Side-chain replacements in an antibody against Excisionase

The surface of Excisionase covered by this antibody Fv was a patch of helices and adjoining loops, where hydrophobic side chains lay among charged ones and exposed backbone. All structures and binding effects described here were computed, and none was measured.

Target sequence: MQKYDSKSRRLSIGEASQRLGVHPDTLRRWETAGRISSTRTLGNQRRYEEIDIDALADGYSPDKGSDQ

Starting antibody: VH: QVQLVESGGGVVRPGRSLRLSCAASGFDFRRFFMNWVRQAPGKGLEWVAYILGAGRKKYYRDSVKGRFTISRDDSKNTLYLQMNSLRTEDTAVYYCARQEMRVIGPTTLIVALDVWGLGTTVTVSS VL: DIVMTQSPLSLSVTPGEPASISCRSSQSLVDADGDNYLDWYLQKPGHSPQLLIYLASNRESGVPDRFSGSGSGTEYTLKISRVEAEDVGVYYCMQNDKIPRTFGQGTKLEIK

Numbering is sequential along each chain. Antibody residues are marked heavy or light, and unmarked residues belong to the target.

In the starting model, heavy CDR-H2 lay along G34, I36 and S37 and reached D52, while heavy CDR-H3 covered W30 and L56. Both chains met around R35, and light CDR-L1 formed a salt bridge with R29. Each variant was built on and compared with the incumbent, the best design up to that point.

Heavy L109->D / light Y37->A decreased predicted affinity. The CDR-H3 leucine had rested against W30 and R35, and the CDR-L1 tyrosine against R35. The variant could not be placed reliably, so its contacts were unknown. Aspartate might seem a natural partner for arginine, but both replacements removed nonpolar surface that probably mattered more.

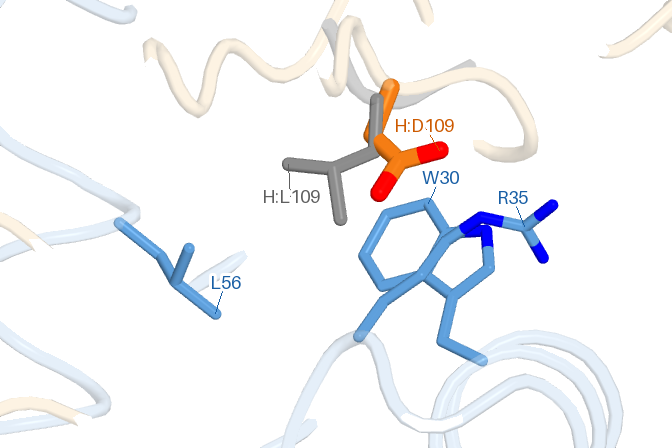
Heavy L109->D is overlaid on the earlier pose near W30, R35 and L56, with the old side chain gray, the new one orange and target residues blue. In every panel, a dashed line is a polar contact in that particular model; the text follows the consensus of the predictions, so the two can differ.

Heavy R31->F / heavy L109->F was predicted to destabilize the complex. The CDR-H1 arginine had touched A55, and the leucine W30 and R35, but no dependable pose emerged for the variant. Phenylalanine preserved the leucine's hydrophobic character, so its bulk may have been the problem, or the cost may have come from losing the arginine.

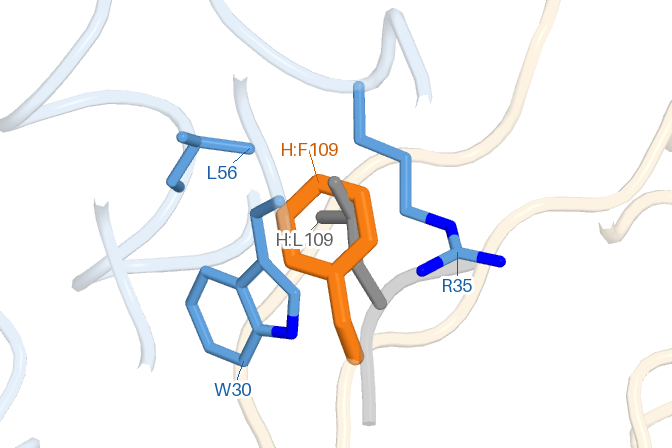
Heavy L109->F is shown with W30, R35 and L56.

Heavy R56->E / light D97->L left predicted affinity about level, and the incumbent stayed. The CDR-H2 arginine had paired with E49 while sitting near the positive R10, whereas glutamate made no lasting contact. In CDR-L3, a salt bridge to R35 gave way to a hydrogen bond from the leucine's backbone. Relief of repulsion may have offset the lost attractions.

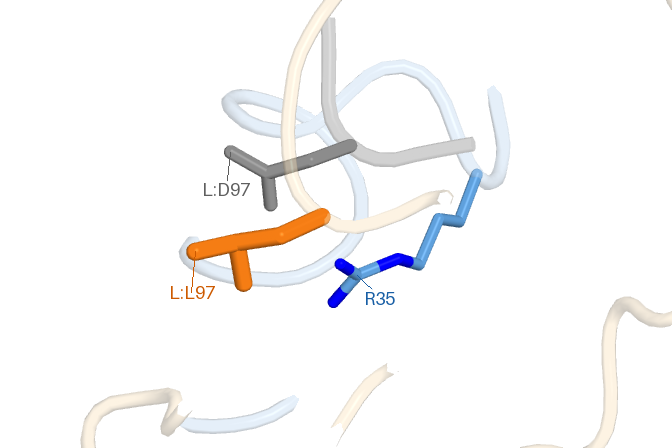
Light D97->L is shown beside R35.

With heavy G53->L / light R101->L, the modelled interface deteriorated. The CDR-H2 glycine had only grazed D52, and the CDR-L3 arginine A33 and G34. The variant's placement was uncertain, and such faint contacts explained little, although a glycine site may lack room for leucine.

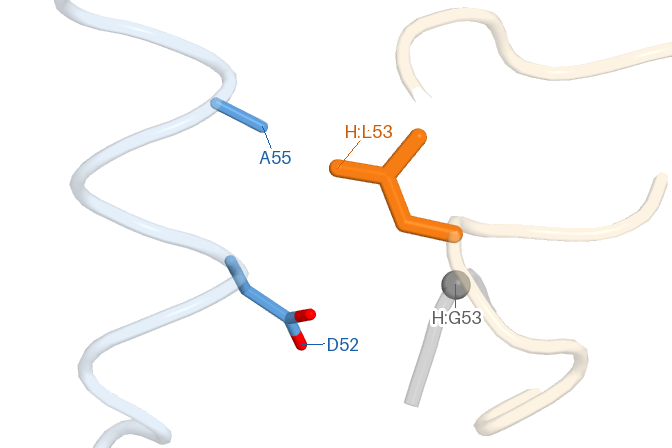
Heavy G53->L appears with D52 and A55.

Heavy G55->V / heavy G105->R increased predicted affinity and became the incumbent. Where the CDR-H2 glycine had made no stable contact, valine nestled against S37 and S38 and hydrogen-bonded to D52 through its backbone. In CDR-H3, glycine's backbone bond to Y60 was exchanged for an arginine that bonded to the L20 backbone and touched G21.

The pose also shifted: heavy Y59 reached G34, heavy V2 and heavy R98 reached D63, and heavy V103 left Y60. The gain plausibly reflected wider coverage, but could not be assigned to either replacement alone.

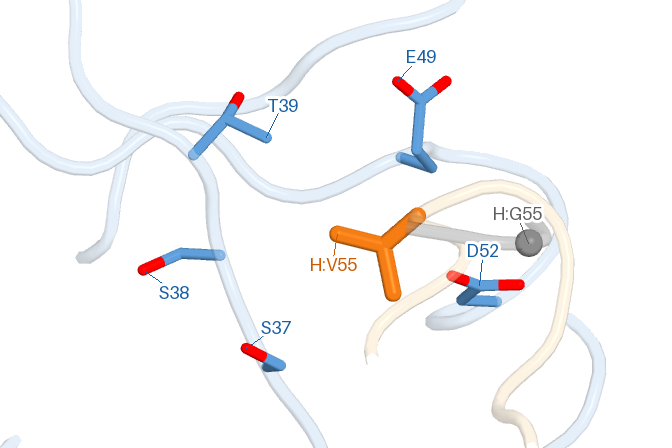
Heavy G55->V is shown with S37, S38, T39, E49 and D52, with the old binder overlaid on the new pose.

Heavy V111->Q / heavy D114->R, both in CDR-H3, was predicted to stabilize the complex and was carried forward. Glutamine lay against R35 as valine had, while the arginine gave up aspartate's salt bridge to K64 and found no regular partner. A polar amide may suit the surroundings of R35, but the contacts did not account for the gain.

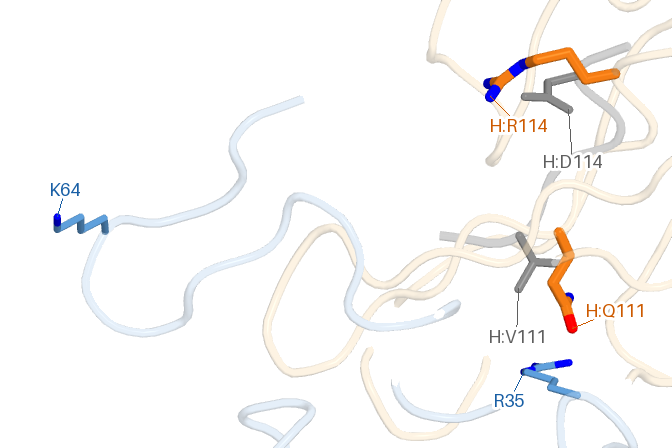
Heavy V111->Q / heavy D114->R is shown with R35 and K64.

After light D33->F / light Y37->E, predicted affinity fell sharply. These CDR-L1 residues had supplied the salt bridge to R29 and an aromatic face against R35. The variant had no trustworthy pose, but phenylalanine cannot pair charges and glutamate has no ring, so either loss could have contributed.

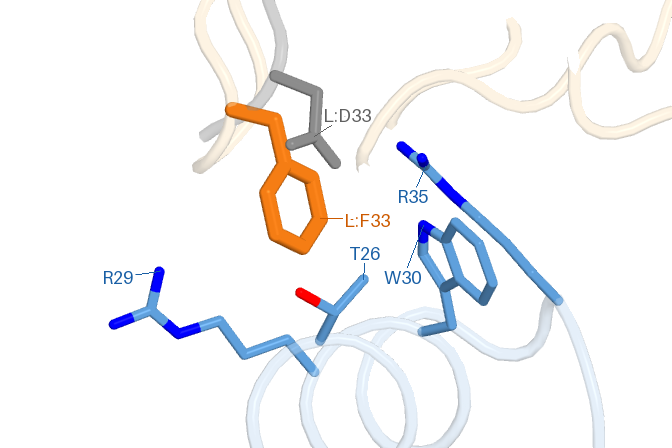
Light D33->F appears among T26, R29, W30 and R35.

Heavy R102->K / light D97->L brought a predicted loss. The CDR-H3 arginine had skimmed A55, L56 and D58, and lysine settled against Y60. Leucine lost the aspartate's salt bridge and backbone bond to R35, and light N96 lost its bond there too. A new hydrogen bond from light Y37 to R35 apparently did not compensate.

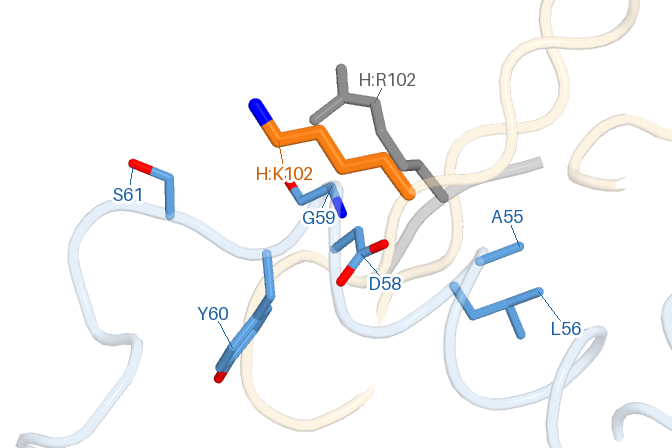
Heavy R102->K is shown with A55, L56, D58, G59, Y60 and S61.

Heavy I104->E / heavy R105->M lowered predicted affinity. In the incumbent's model, both CDR-H3 residues only brushed Y60, and neither replacement held a contact. Such small differences left the cause unclear, though the loop's more negative charge may have played a part.

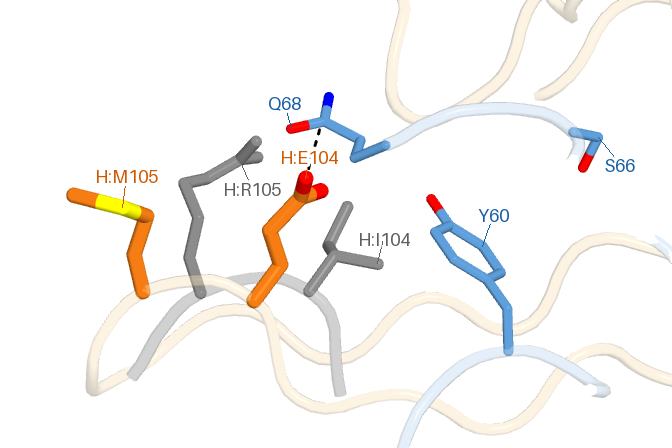
Heavy I104->E / heavy R105->M is shown with Y60, S66 and Q68.

With heavy F33->Y / heavy R102->K, predicted affinity was essentially unchanged, and neither replacement was kept. The CDR-H1 phenylalanine had made glancing contact with R35, D52 and L56, whereas tyrosine hydrogen-bonded to the R35 backbone. Lysine reached G59 and D67. However, heavy L109 left L56 and light N96 lost its bond to R35, so gains and losses may have cancelled.

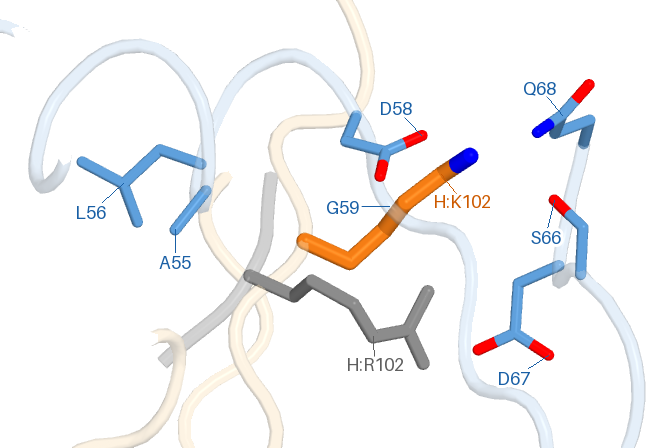
Heavy R102->K appears with A55, L56, D58, G59, S66, D67 and Q68.

Heavy R30->M / light Y37->D produced a large predicted loss. Methionine preserved the CDR-H1 contact with I51. Aspartate replaced the tyrosine's packing against R35 with a salt bridge, while the contacts of heavy L109 with L56 and light N96 with R35 disappeared. Together with the alanine and glutamate variants, this suggested that R35 needed the ring more than another charge, although light Y37 was never replaced alone.

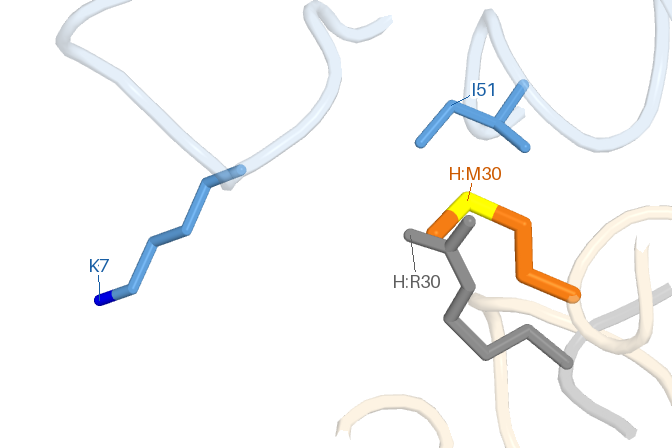
Heavy R30->M is shown with K7 and I51.

For heavy L52->Y / light N96->T, predicted affinity decreased. Tyrosine retained the CDR-H2 leucine's contacts with I36 and S37, reached D52 and bonded to the S37 backbone. In CDR-L3, threonine lost the backbone bond to R35, and elsewhere heavy L109 left L56. The added contacts seemingly counted for less than those disturbed.

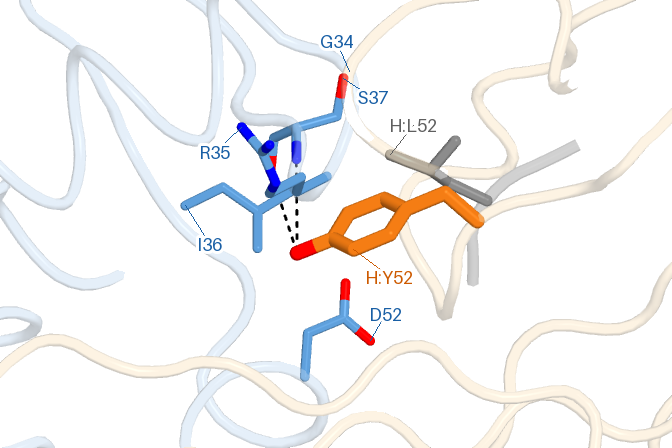
Heavy L52->Y appears with G34, R35, I36, S37 and D52.

With heavy E100->R / heavy R102->K, the modelled interface improved, giving a new incumbent. Neither glutamate nor arginine at heavy position 100 engaged the target consistently, while lysine traded faint contacts with A55, L56 and D58 for packing against G59. The same lysine had appeared in losing and neutral variants, so its context seemed to matter. A more positive CDR-H3 may have suited acidic target residues such as D58.

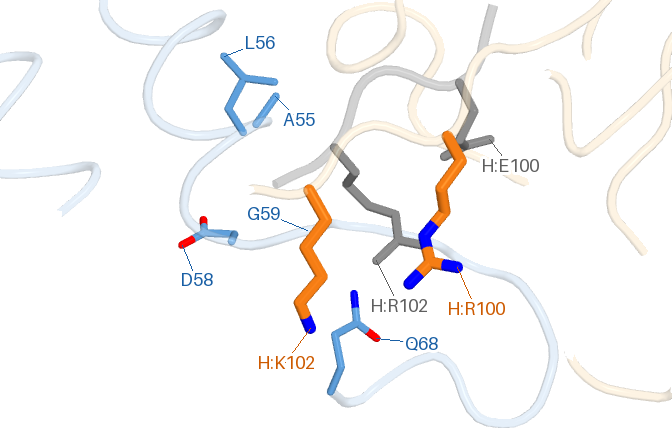
Heavy E100->R / heavy R102->K is shown with A55, L56, D58, G59 and Q68.

Heavy F32->P / heavy T108->N was predicted to destabilize the complex greatly. The phenylalanine had held no persistent contact, the CDR-H3 threonine had just reached W30, and neither replacement engaged the target. Yet heavy R30 left I51, heavy R31 lost a salt bridge to D58, and heavy V55 left S38. Proline restricts the backbone and may have distorted CDR-H1, displacing its neighbours.

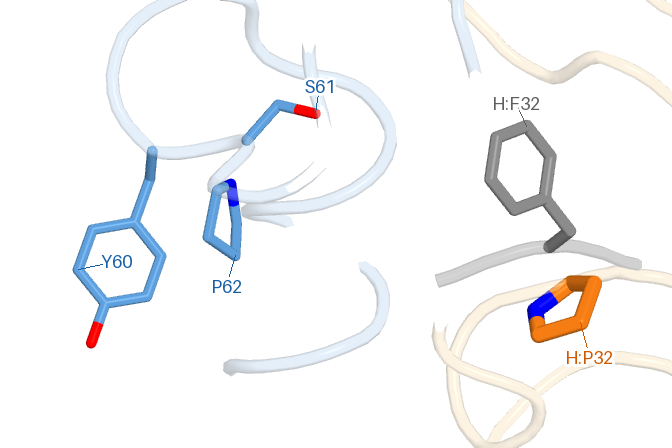
Heavy F32->P is shown with Y60, S61 and P62.

Following heavy P106->Q / heavy R114->S, predicted affinity fell. Glutamine grazed G21, V22 and T26 just as proline had, and serine, like arginine, had no steady partner. Direct contacts offered no explanation, but CDR-H3 may have lost useful rigidity or charge, and light E60 now sat near the similarly charged D63.

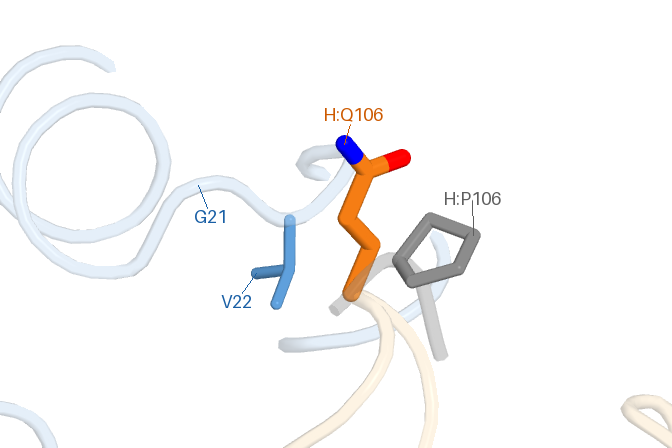
Heavy P106->Q appears with G21 and V22.

Heavy M101->Y / light D33->H made the modelled interface deteriorate markedly. Tyrosine kept the CDR-H3 methionine's contact with L56 and added a bond to the R35 backbone. Histidine reduced the R29 salt bridge to a hydrogen bond. Both variants lacking light D33 fared very poorly, which pointed to that charge pair, though the bulkier tyrosine could also have contributed.

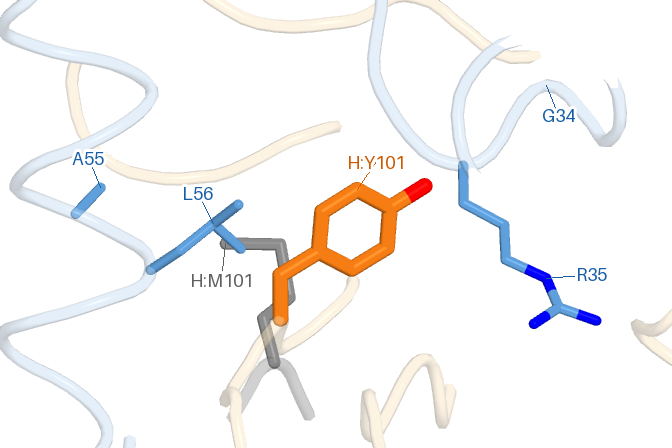
Heavy M101->Y is shown with G34, R35, A55 and L56.

The best design overall carried G55->V / E100->R / R102->K / G105->R / V111->Q / D114->R, all in the heavy chain. It showed a large predicted gain over the start, with an interface modelled at moderate confidence.

Final antibody: VH: QVQLVESGGGVVRPGRSLRLSCAASGFDFRRFFMNWVRQAPGKGLEWVAYILGAVRKKYYRDSVKGRFTISRDDSKNTLYLQMNSLRTEDTAVYYCARQRMKVIRPTTLIQALRVWGLGTTVTVSS VL: DIVMTQSPLSLSVTPGEPASISCRSSQSLVDADGDNYLDWYLQKPGHSPQLLIYLASNRESGVPDRFSGSGSGTEYTLKISRVEAEDVGVYYCMQNDKIPRTFGQGTKLEIK

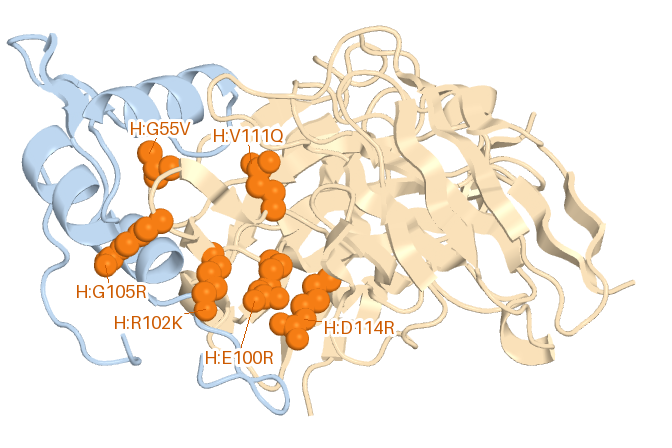
The final complex is shown with the target pale blue, the antibody pale orange and the side chains that differ from the start as orange spheres.

Against this target, the predictions favored surrounding R35 with an aromatic ring at light Y37, an acid at light D97, and packing from heavy L109 and heavy Q111, while the acid at light D33 paired with R29. They favored aliphatic side chains over W30 and L56, supplied by heavy M101, heavy V103 and heavy L109, and compact hydrophobic ones at heavy L52 and heavy V55 along I36 to S38. Added positive charge in CDR-H3 accompanied every gain, even at positions without direct contact.

Because replacements came in pairs, these individual preferences remained inferences. The predictions argued most strongly against removing the acid facing R29, exchanging the tyrosine beside R35 for an acid, or putting proline at heavy position 32. An extra hydrogen bond or salt bridge was no assurance of a predicted gain when established contacts were disturbed.